Engineer: A lone glutamate is the only acidic residue at this site, which lies mostly on the strands of a thioesterase from Ferrovibrio. The binder is an 88-residue minibinder.

The target sequence is: MTFDPAAAGWKQRSGQGPFTREVGPIWVKREKDGADGSAYALLAEERHTNSRGVVHGGMLMTLADHVLGWMVWDAVDRVACATVSLNNQFIAAVKPGDFLEMRGRIVRQTRSLIFIHGAATVGDRTVLTAEGIWKVLGQG

The starting design is: GRVRLSPSLRERIVERLADAKARRFARHRGDPPSALEELRRSFRAQKAAQLDSALAAARSPDDLALVEAFMGGRFSPELQREIREENR

Predicted complex (target, then binder):
């Protein structure tokens, strides 16, 4: 029986763009207050895998960029932002059927830059860590 | 609003960032202390590139805290003072 995130209290995140729809759905659950207070998740599937049958590193990076970017976007009251840097460390393999959860913490926010850390887990196992910098774009 | 770092200060910051990352990564993986030098070497280019990208994107003196954010505020008062002095 396939894991059902909706039955476990997750909701599909609204407002997902065309690229997100191609790789998603991405699930969300509110865990605490604040722009970084939600957990996000992807149910890994065969279409996310590389030729060795594990989730492609690029797919993991895509999840990290989406999740951390949304937290940043919320933190700046949805002013447009752009990714400046997103570094990832691949710690363990992810396989189809794994429910990949990602959480983040905004480390620092200035007027023009947001610094954020993230980690993705399958159960209690950390599979990816990330560090990112986003910049606030002009209000043009 | 450009933020500047002299080459020598930049290299010292990159070394500290790489060391902090190597230690965190080793803890997550359970690597022994003997692996730290190789890990520092392997993270150096990544941290240099990330620092350079942040410097290019910085628009105000507040962004001088960027290196502090990556290290969780572990830079010495002396290093932080040097960064501020170069950007007076």
């Amino acid at each position: 029986m396939t894991f059902d995130p909706a039955a476990a209290g997750w909701k599909q995140r609204s407002g997902q763009g065309p690229f997100t729809r191609e790789v998603g759905p991405i699930w969300v659950k509110r865990e605490k207050d604040g722009a970084d207070g939600s957990a996000y998740a992807l149910l890994a599937e065969e279409r996310h895998t590389n030729s060795r049958g594990v989730v492609h590193g690029g797919m993991l990076m895509t999840l990290a960029d989406h999740v951390l970017g949304w937290m940043v976007w919320d933190a700046v009251d949805r002013v447009a932002c752009a990714t400046v840097s997103l570094n990832n460390q691949f710690i363990a393999a992810v396989k189809p059927g794994d429910f990949l959860e990602m959480r983040g913490r905004i480390v620092r926010q200035t007027r023009s830059l947001i610094f954020i850390h993230g980690a993705a887990t399958v159960g209690d196992r950390t599979v990816l860590t990330a560090e990112g910098i986003w910049k606030v774009l002009g209000q043009g | 609003g450009r933020v500047r770092l002299s080459p020598s200060l930049r290299e010292r910051i990159v070394e500290r960032l790489a060391d902090a990352k190597a230690r965190r990564f080793a803890r997550h993986r359970g690597d022994p202390p003997s692996a730290l030098e190789e890990l520092r070497r392997s993270f150096r280019a990544q941290k240099a590139a990330q620092l350079d990208s942040a410097l290019a994107a910085a628009r105000s003196p507040d962004d001088l805290a960027l290196v502090e954010a990556f290290m969780g505020g572990r830079f010495s008062p002396e290093l932080q003072r040097e960064i501020r002095e170069e950007n007076r």

Analyst: All the structures and outcomes here are model predictions, untested by experiment.

Engineer: The first step changes the binder's leucine 17 to glutamine, histidine 28 to leucine and aspartate 52 to glutamate. What happens?

Analyst: The start has no reliable placement, so there are no old contacts to describe. The variant outperforms it in silico and becomes the incumbent. Leu28, on helix 1, rests against target Ile91 and Thr126, while Gln17 and Glu52 make no lasting contact. A nonpolar anchor may help, though no change is isolated.

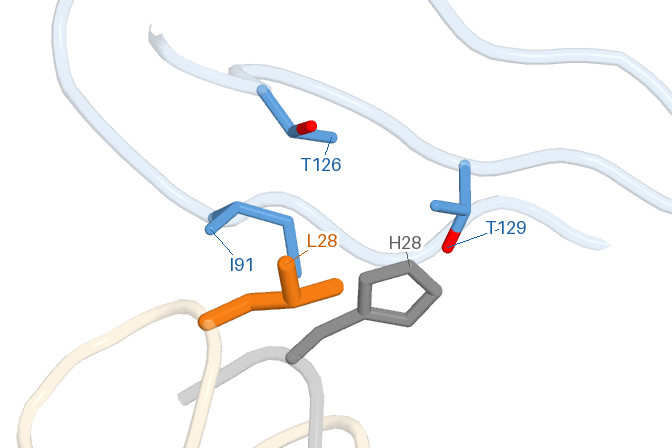
Histidine 28 (gray) to leucine (orange), with target Ile91, Thr126 and Thr129 in blue. These views use one predicted model apiece and draw its polar contacts as dashes; the text follows the consensus of the predictions, so the two can differ.

Engineer: What about valine 3 to leucine, leucine 28 to glutamate and leucine 66 to valine?

Analyst: Val3, in a loop, is free of the target, Leu28 holds its Ile91 patch, and Leu66, on helix 3, meets target Arg108 and Phe115. The variant underperforms in silico and has no dependable pose. A charge beside Ile91 is one possible cause.

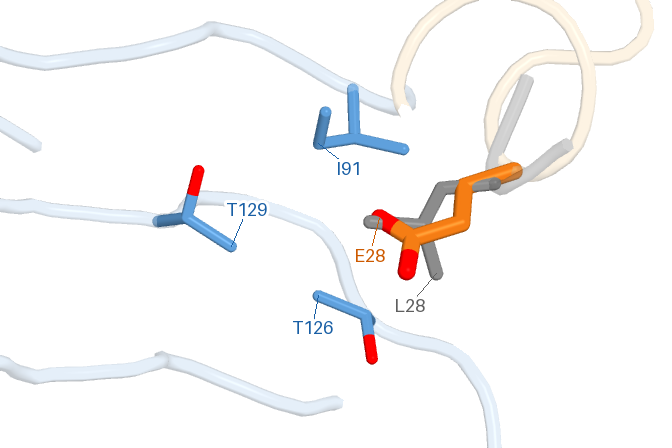
Leucine 28 to glutamate, overlaid on the earlier pose, near target Ile91 and Thr126.

Engineer: And leucine 28 to methionine alone, against target Ile91 and Thr126?

Analyst: That is a poorer predicted binder, with uncertain placement. Methionine is also nonpolar, so leucine's branched shape seems to matter.

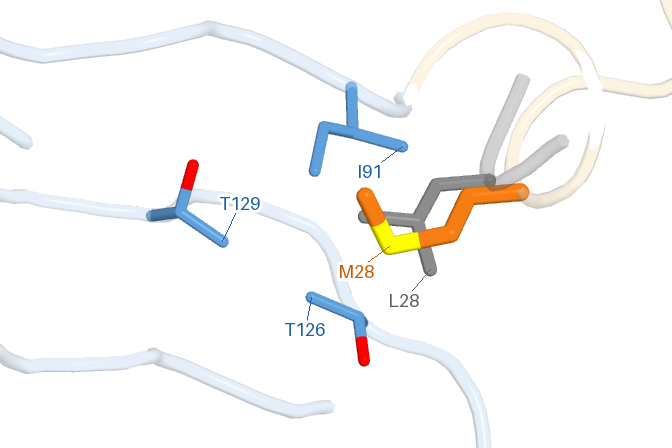
Leucine 28 to methionine, beside target Ile91, Thr126 and Thr129.

Engineer: How does alanine 65 to isoleucine fare?

Analyst: Ala65, on helix 3, just grazes target Arg108. The variant is predicted to bind more weakly, and no clear pose emerges. Perhaps the larger, branched side chain crowds the interface or suits the helix less.

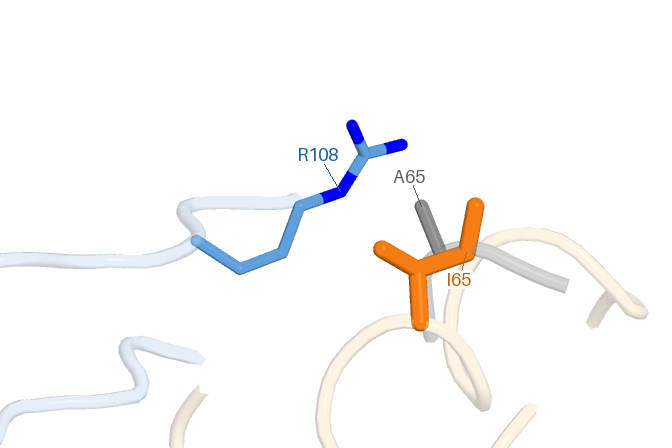
Alanine 65 to isoleucine, beside target Arg108.

Engineer: What comes of lysine 21 to threonine?

Analyst: Lys21, on helix 1, lies against target Gln89 and forms a salt bridge with Glu131. The variant is predicted to bind far more tightly and is carried forward. Thr21 keeps the Gln89 contact without the bridge, and the pose shifts. Binder Arg24 now hydrogen-bonds to Gln89, and binder Gln46 settles against target Asn87 with a backbone hydrogen bond. The shorter side chain probably lets the helices seat better on the strands.

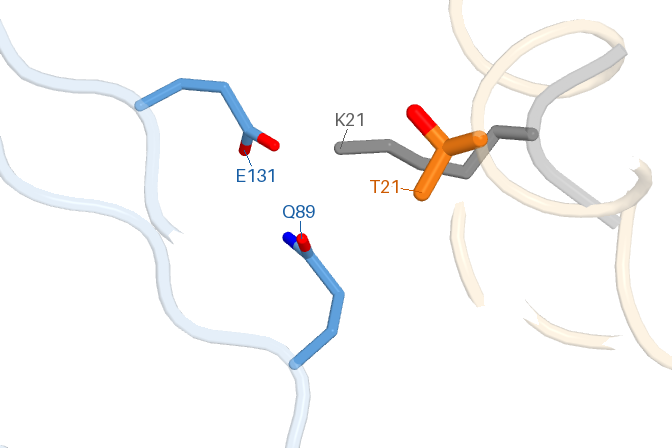
Lysine 21 to threonine, with target Gln89 and Glu131.

Engineer: Then glutamine 50 to methionine with leucine 66 to glutamine?

Analyst: Gln50, on helix 2, hydrogen-bonds to target Ser85, Asn87 and the Glu131 backbone, and touches Ile133. Leu66 now lies on target Leu113 and Phe115. This pair outperforms the incumbent in silico, and both changes stay. Met50 gives up the hydrogen bonds and stretches across target Ser85, Leu86, Asn87, Glu131 and Ile133. Gln66 hydrogen-bonds to target Arg108 and touches Thr110 and Phe115. Binder Val67 also reaches Phe115, and binder Phe70 gains target Val107 and His117. Broader packing may explain the gain, but neither change can be credited alone.

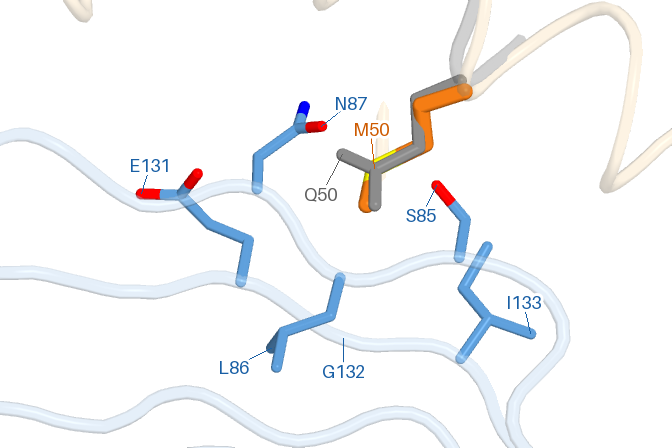
Glutamine 50 to methionine, among target Ser85, Leu86, Asn87, Glu131 and Ile133.

Engineer: What about aspartate 62 to glutamate and glutamate 68 to alanine?

Analyst: Both are on helix 3, where Asp62 brushes target Thr110 and Glu68 has no regular partner. Predicted binding is about the same, so the incumbent stands. Glu62 leans more fully on Thr110, and its conserved charge may be why little changes.

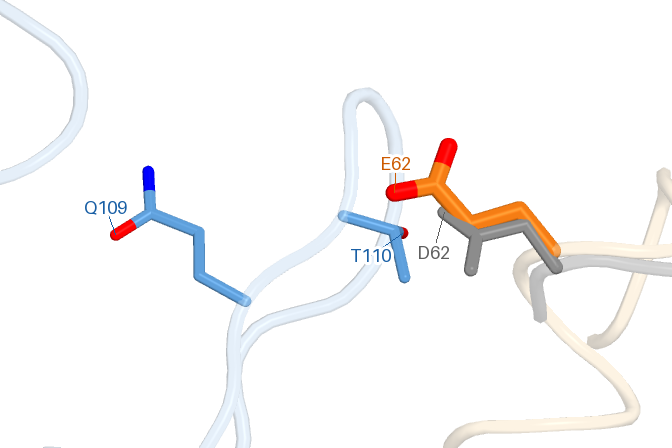
Aspartate 62 to glutamate, near target Gln109 and Thr110.

Engineer: And methionine 50 to histidine with aspartate 62 to glutamine?

Analyst: Met50 spans the target strands carrying Ser85 and Ile133, and Asp62 skims Thr110. The result is a far poorer predicted binder. His50 hydrogen-bonds to target Ser85 and Asn87 but loses Leu86 and Glu131, and binder Gln46 loses its backbone bond to Asn87. Gln62 still skims Thr110. A rigid polar ring, the lost charge or both could be responsible.

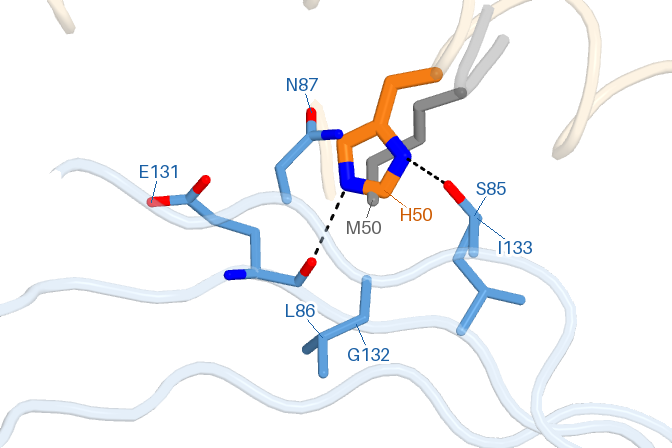
Methionine 50 to histidine, among target Ser85, Asn87, Glu131 and Ile133.

Engineer: This step takes aspartate 63 to glutamate, glutamate 86 to arginine and asparagine 87 to serine. What follows?

Analyst: Asp63, on helix 3, hydrogen-bonds to target Thr110 and Ser112 and touches Leu113. The binder's Glu86 and Asn87, on helix 4, make no stable contact. The variant roughly ties in silico and is set aside. Glu63 keeps those bonds and adds others to the backbone of target Ser112 and Leu113, so either acid seems to satisfy this loop.

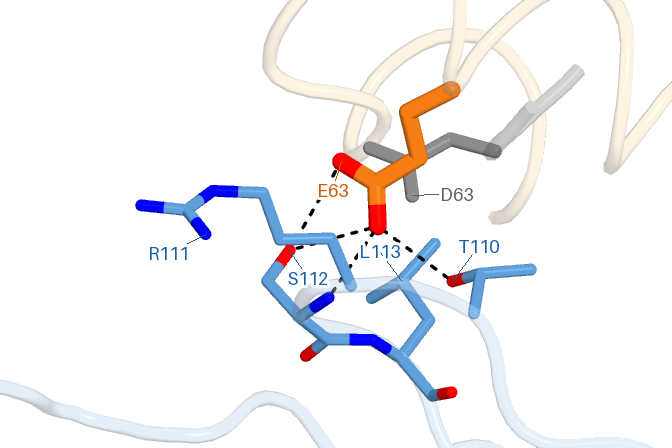
Aspartate 63 to glutamate, with target Thr110, Ser112 and Leu113.

Engineer: What does glutamine 46 to histidine do?

Analyst: Gln46, on helix 2, has its backbone bond to target Asn87 and another hydrogen bond to Gln89. The variant is predicted to bind far more weakly and cannot be placed reliably. Histidine likely cannot match the reach and bonding geometry of the amide.

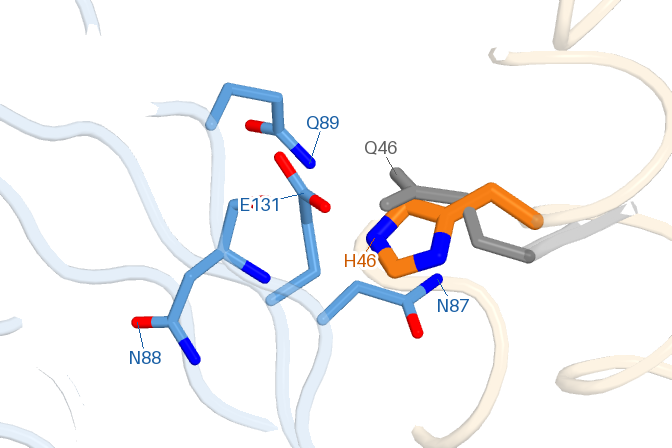
Glutamine 46 to histidine, overlaid on the earlier pose, near target Asn87 and Gln89.

Engineer: How about arginine 24 to valine, alanine 54 to glutamate and phenylalanine 70 to aspartate?

Analyst: Arg24, on helix 1, bonds to target Gln89, touches Thr129 and pairs with Glu131. Ala54, on helix 2, grazes target Val84 and Ile133. Phe70, on helix 3, covers target Val107, Phe115, His117 and Ile133. The trio underperforms by a wide margin in silico, leaving no trustworthy pose. It removes a salt bridge and puts two acids by nonpolar surface, and any of these could hurt.

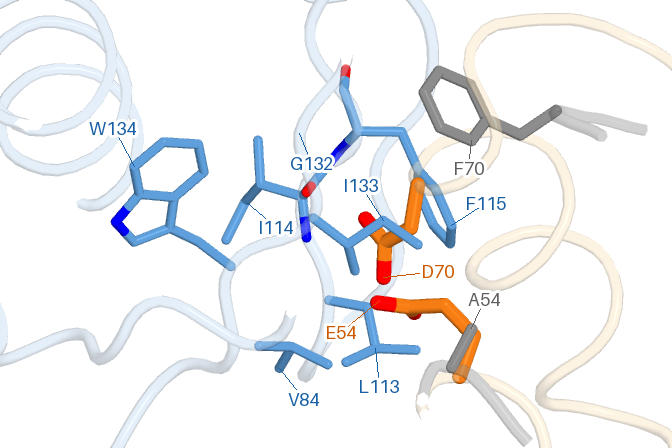
Phenylalanine 70 to aspartate and alanine 54 to glutamate, overlaid on the earlier pose, near target Val84, Phe115 and Ile133.

Engineer: And lysine 47 to alanine?

Analyst: Lys47, on helix 2, forms a salt bridge with target Glu131. The variant is a better predicted binder and becomes the incumbent. Ala47 hardly reaches target Asn87, but binder Gln17 now hydrogen-bonds to Glu131, binder Ser53 meets target Val84, and Phe70 adds target Ile116. With Arg24 already pairing with Glu131, the lysine may have been surplus bulk.

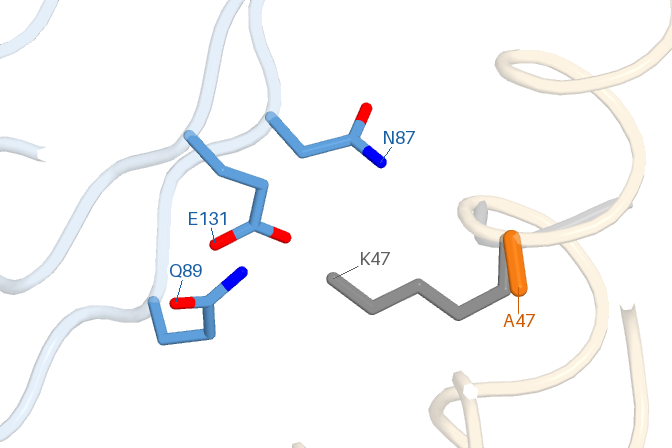
Lysine 47 to alanine, with target Asn87, Gln89 and Glu131.

Engineer: What of alanine 56 to glutamate?

Analyst: Ala56, on helix 2, has no consistent target contact. Predicted binding is essentially unchanged, and alanine stays. Glu56 finds no partner either, presumably facing solvent.

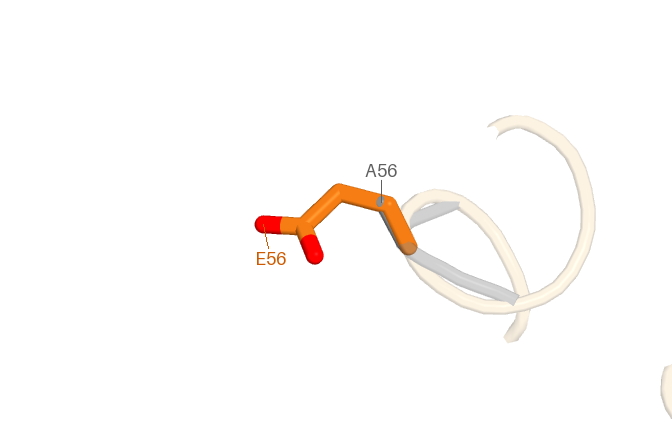
Alanine 56 to glutamate, with no target residue near enough to draw.

Engineer: Then alanine 57 to aspartate and alanine 69 to glutamate?

Analyst: Ala57, on helix 2, sits against target Val84, and Ala69, on helix 3, against target Arg108. This design is predicted to bind much more weakly, with no settled pose. Burying an acid against Val84 is a plausible cost, and any attraction between Glu69 and Arg108 fails to rescue the pair.

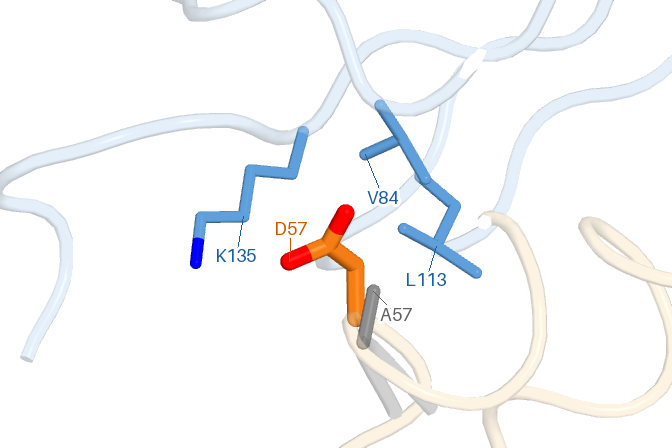
Alanine 57 to aspartate, overlaid on the earlier pose, near target Val84, Leu113 and Lys135.

Engineer: How does aspartate 62 to valine do, where the aspartate only brushes target Thr110?

Analyst: It underperforms heavily in silico. Val62 holds no target contact, Gln17 loses target Glu131, and Phe70 loses target Ile116. The local contacts don't explain so large a drop. Since glutamate is tolerated here and glutamine appears in a losing pair, the negative charge may matter, perhaps by steadying helix 3.

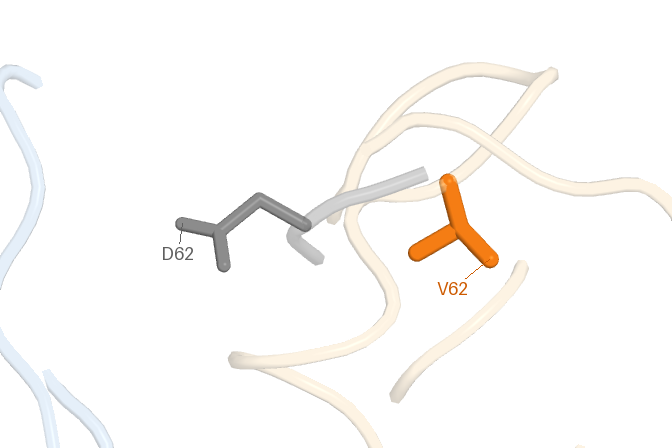
Aspartate 62 to valine, with the old binder overlaid on the new pose and no target residue near enough to draw.

Engineer: What about leucine 28 to valine with glutamine 66 to leucine?

Analyst: Leu28 lies on target Ile91 and Thr126, while Gln66 bonds to target Arg108 and touches Thr110 and Phe115. The pair gives a much poorer predicted binder. Val28 keeps both partners, and Leu66 trades the bond for packing on target Leu113, Phe115 and Ile133. Some contacts appear elsewhere, but binder Gln17, Arg24 and Arg29 lose hydrogen bonds to target Glu131, Gln89 and the Ile91 backbone, respectively. Either change might be unseating helix 1.

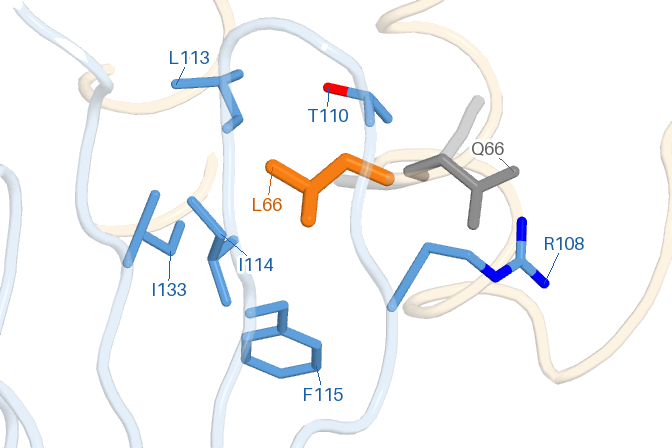
Glutamine 66 to leucine, among target Arg108, Leu113, Phe115 and Ile133.

Engineer: Which design comes out best?

Analyst: The incumbent from the lysine 47 to alanine step, which is predicted to bind far more tightly than the start. It carries Gln17, Thr21, Leu28, Ala47, Met50, Glu52 and Gln66.

Its sequence is: GRVRLSPSLRERIVERQADATARRFARLRGDPPSALEELRRSFRAQAAAMLESALAAARSPDDLAQVEAFMGGRFSPELQREIREENR

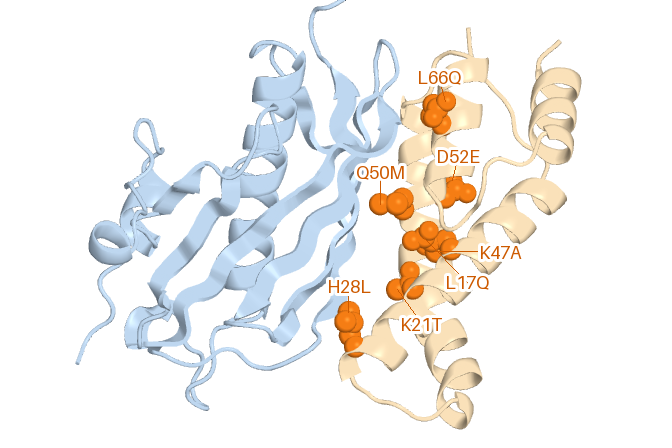
The final complex, with the target pale blue, the binder pale orange and side chains that differ from the start as orange spheres.

Engineer: So what does this target want from a binder?

Analyst: The predictions favor nonpolar anchors on three helices: leucine at 28 against target Ile91, flexible methionine at 50 across the strands, and phenylalanine at 70 over target Phe115 and Ile133, although the evidence at 50 and 70 comes from combined changes. Around these they favor polar partners: Gln46 for target Asn87 and Gln89, Arg24 and Gln17 for target Glu131, Gln66 for target Arg108, and an acid at 63 for target Thr110 and Ser112. They also prefer an acid at 62 and small side chains at 21, 47 and 65. They disfavor lysine at 21 or 47 despite the salt bridges, methionine at 28, histidine at 46 and, less certainly, acids facing the target's nonpolar patches.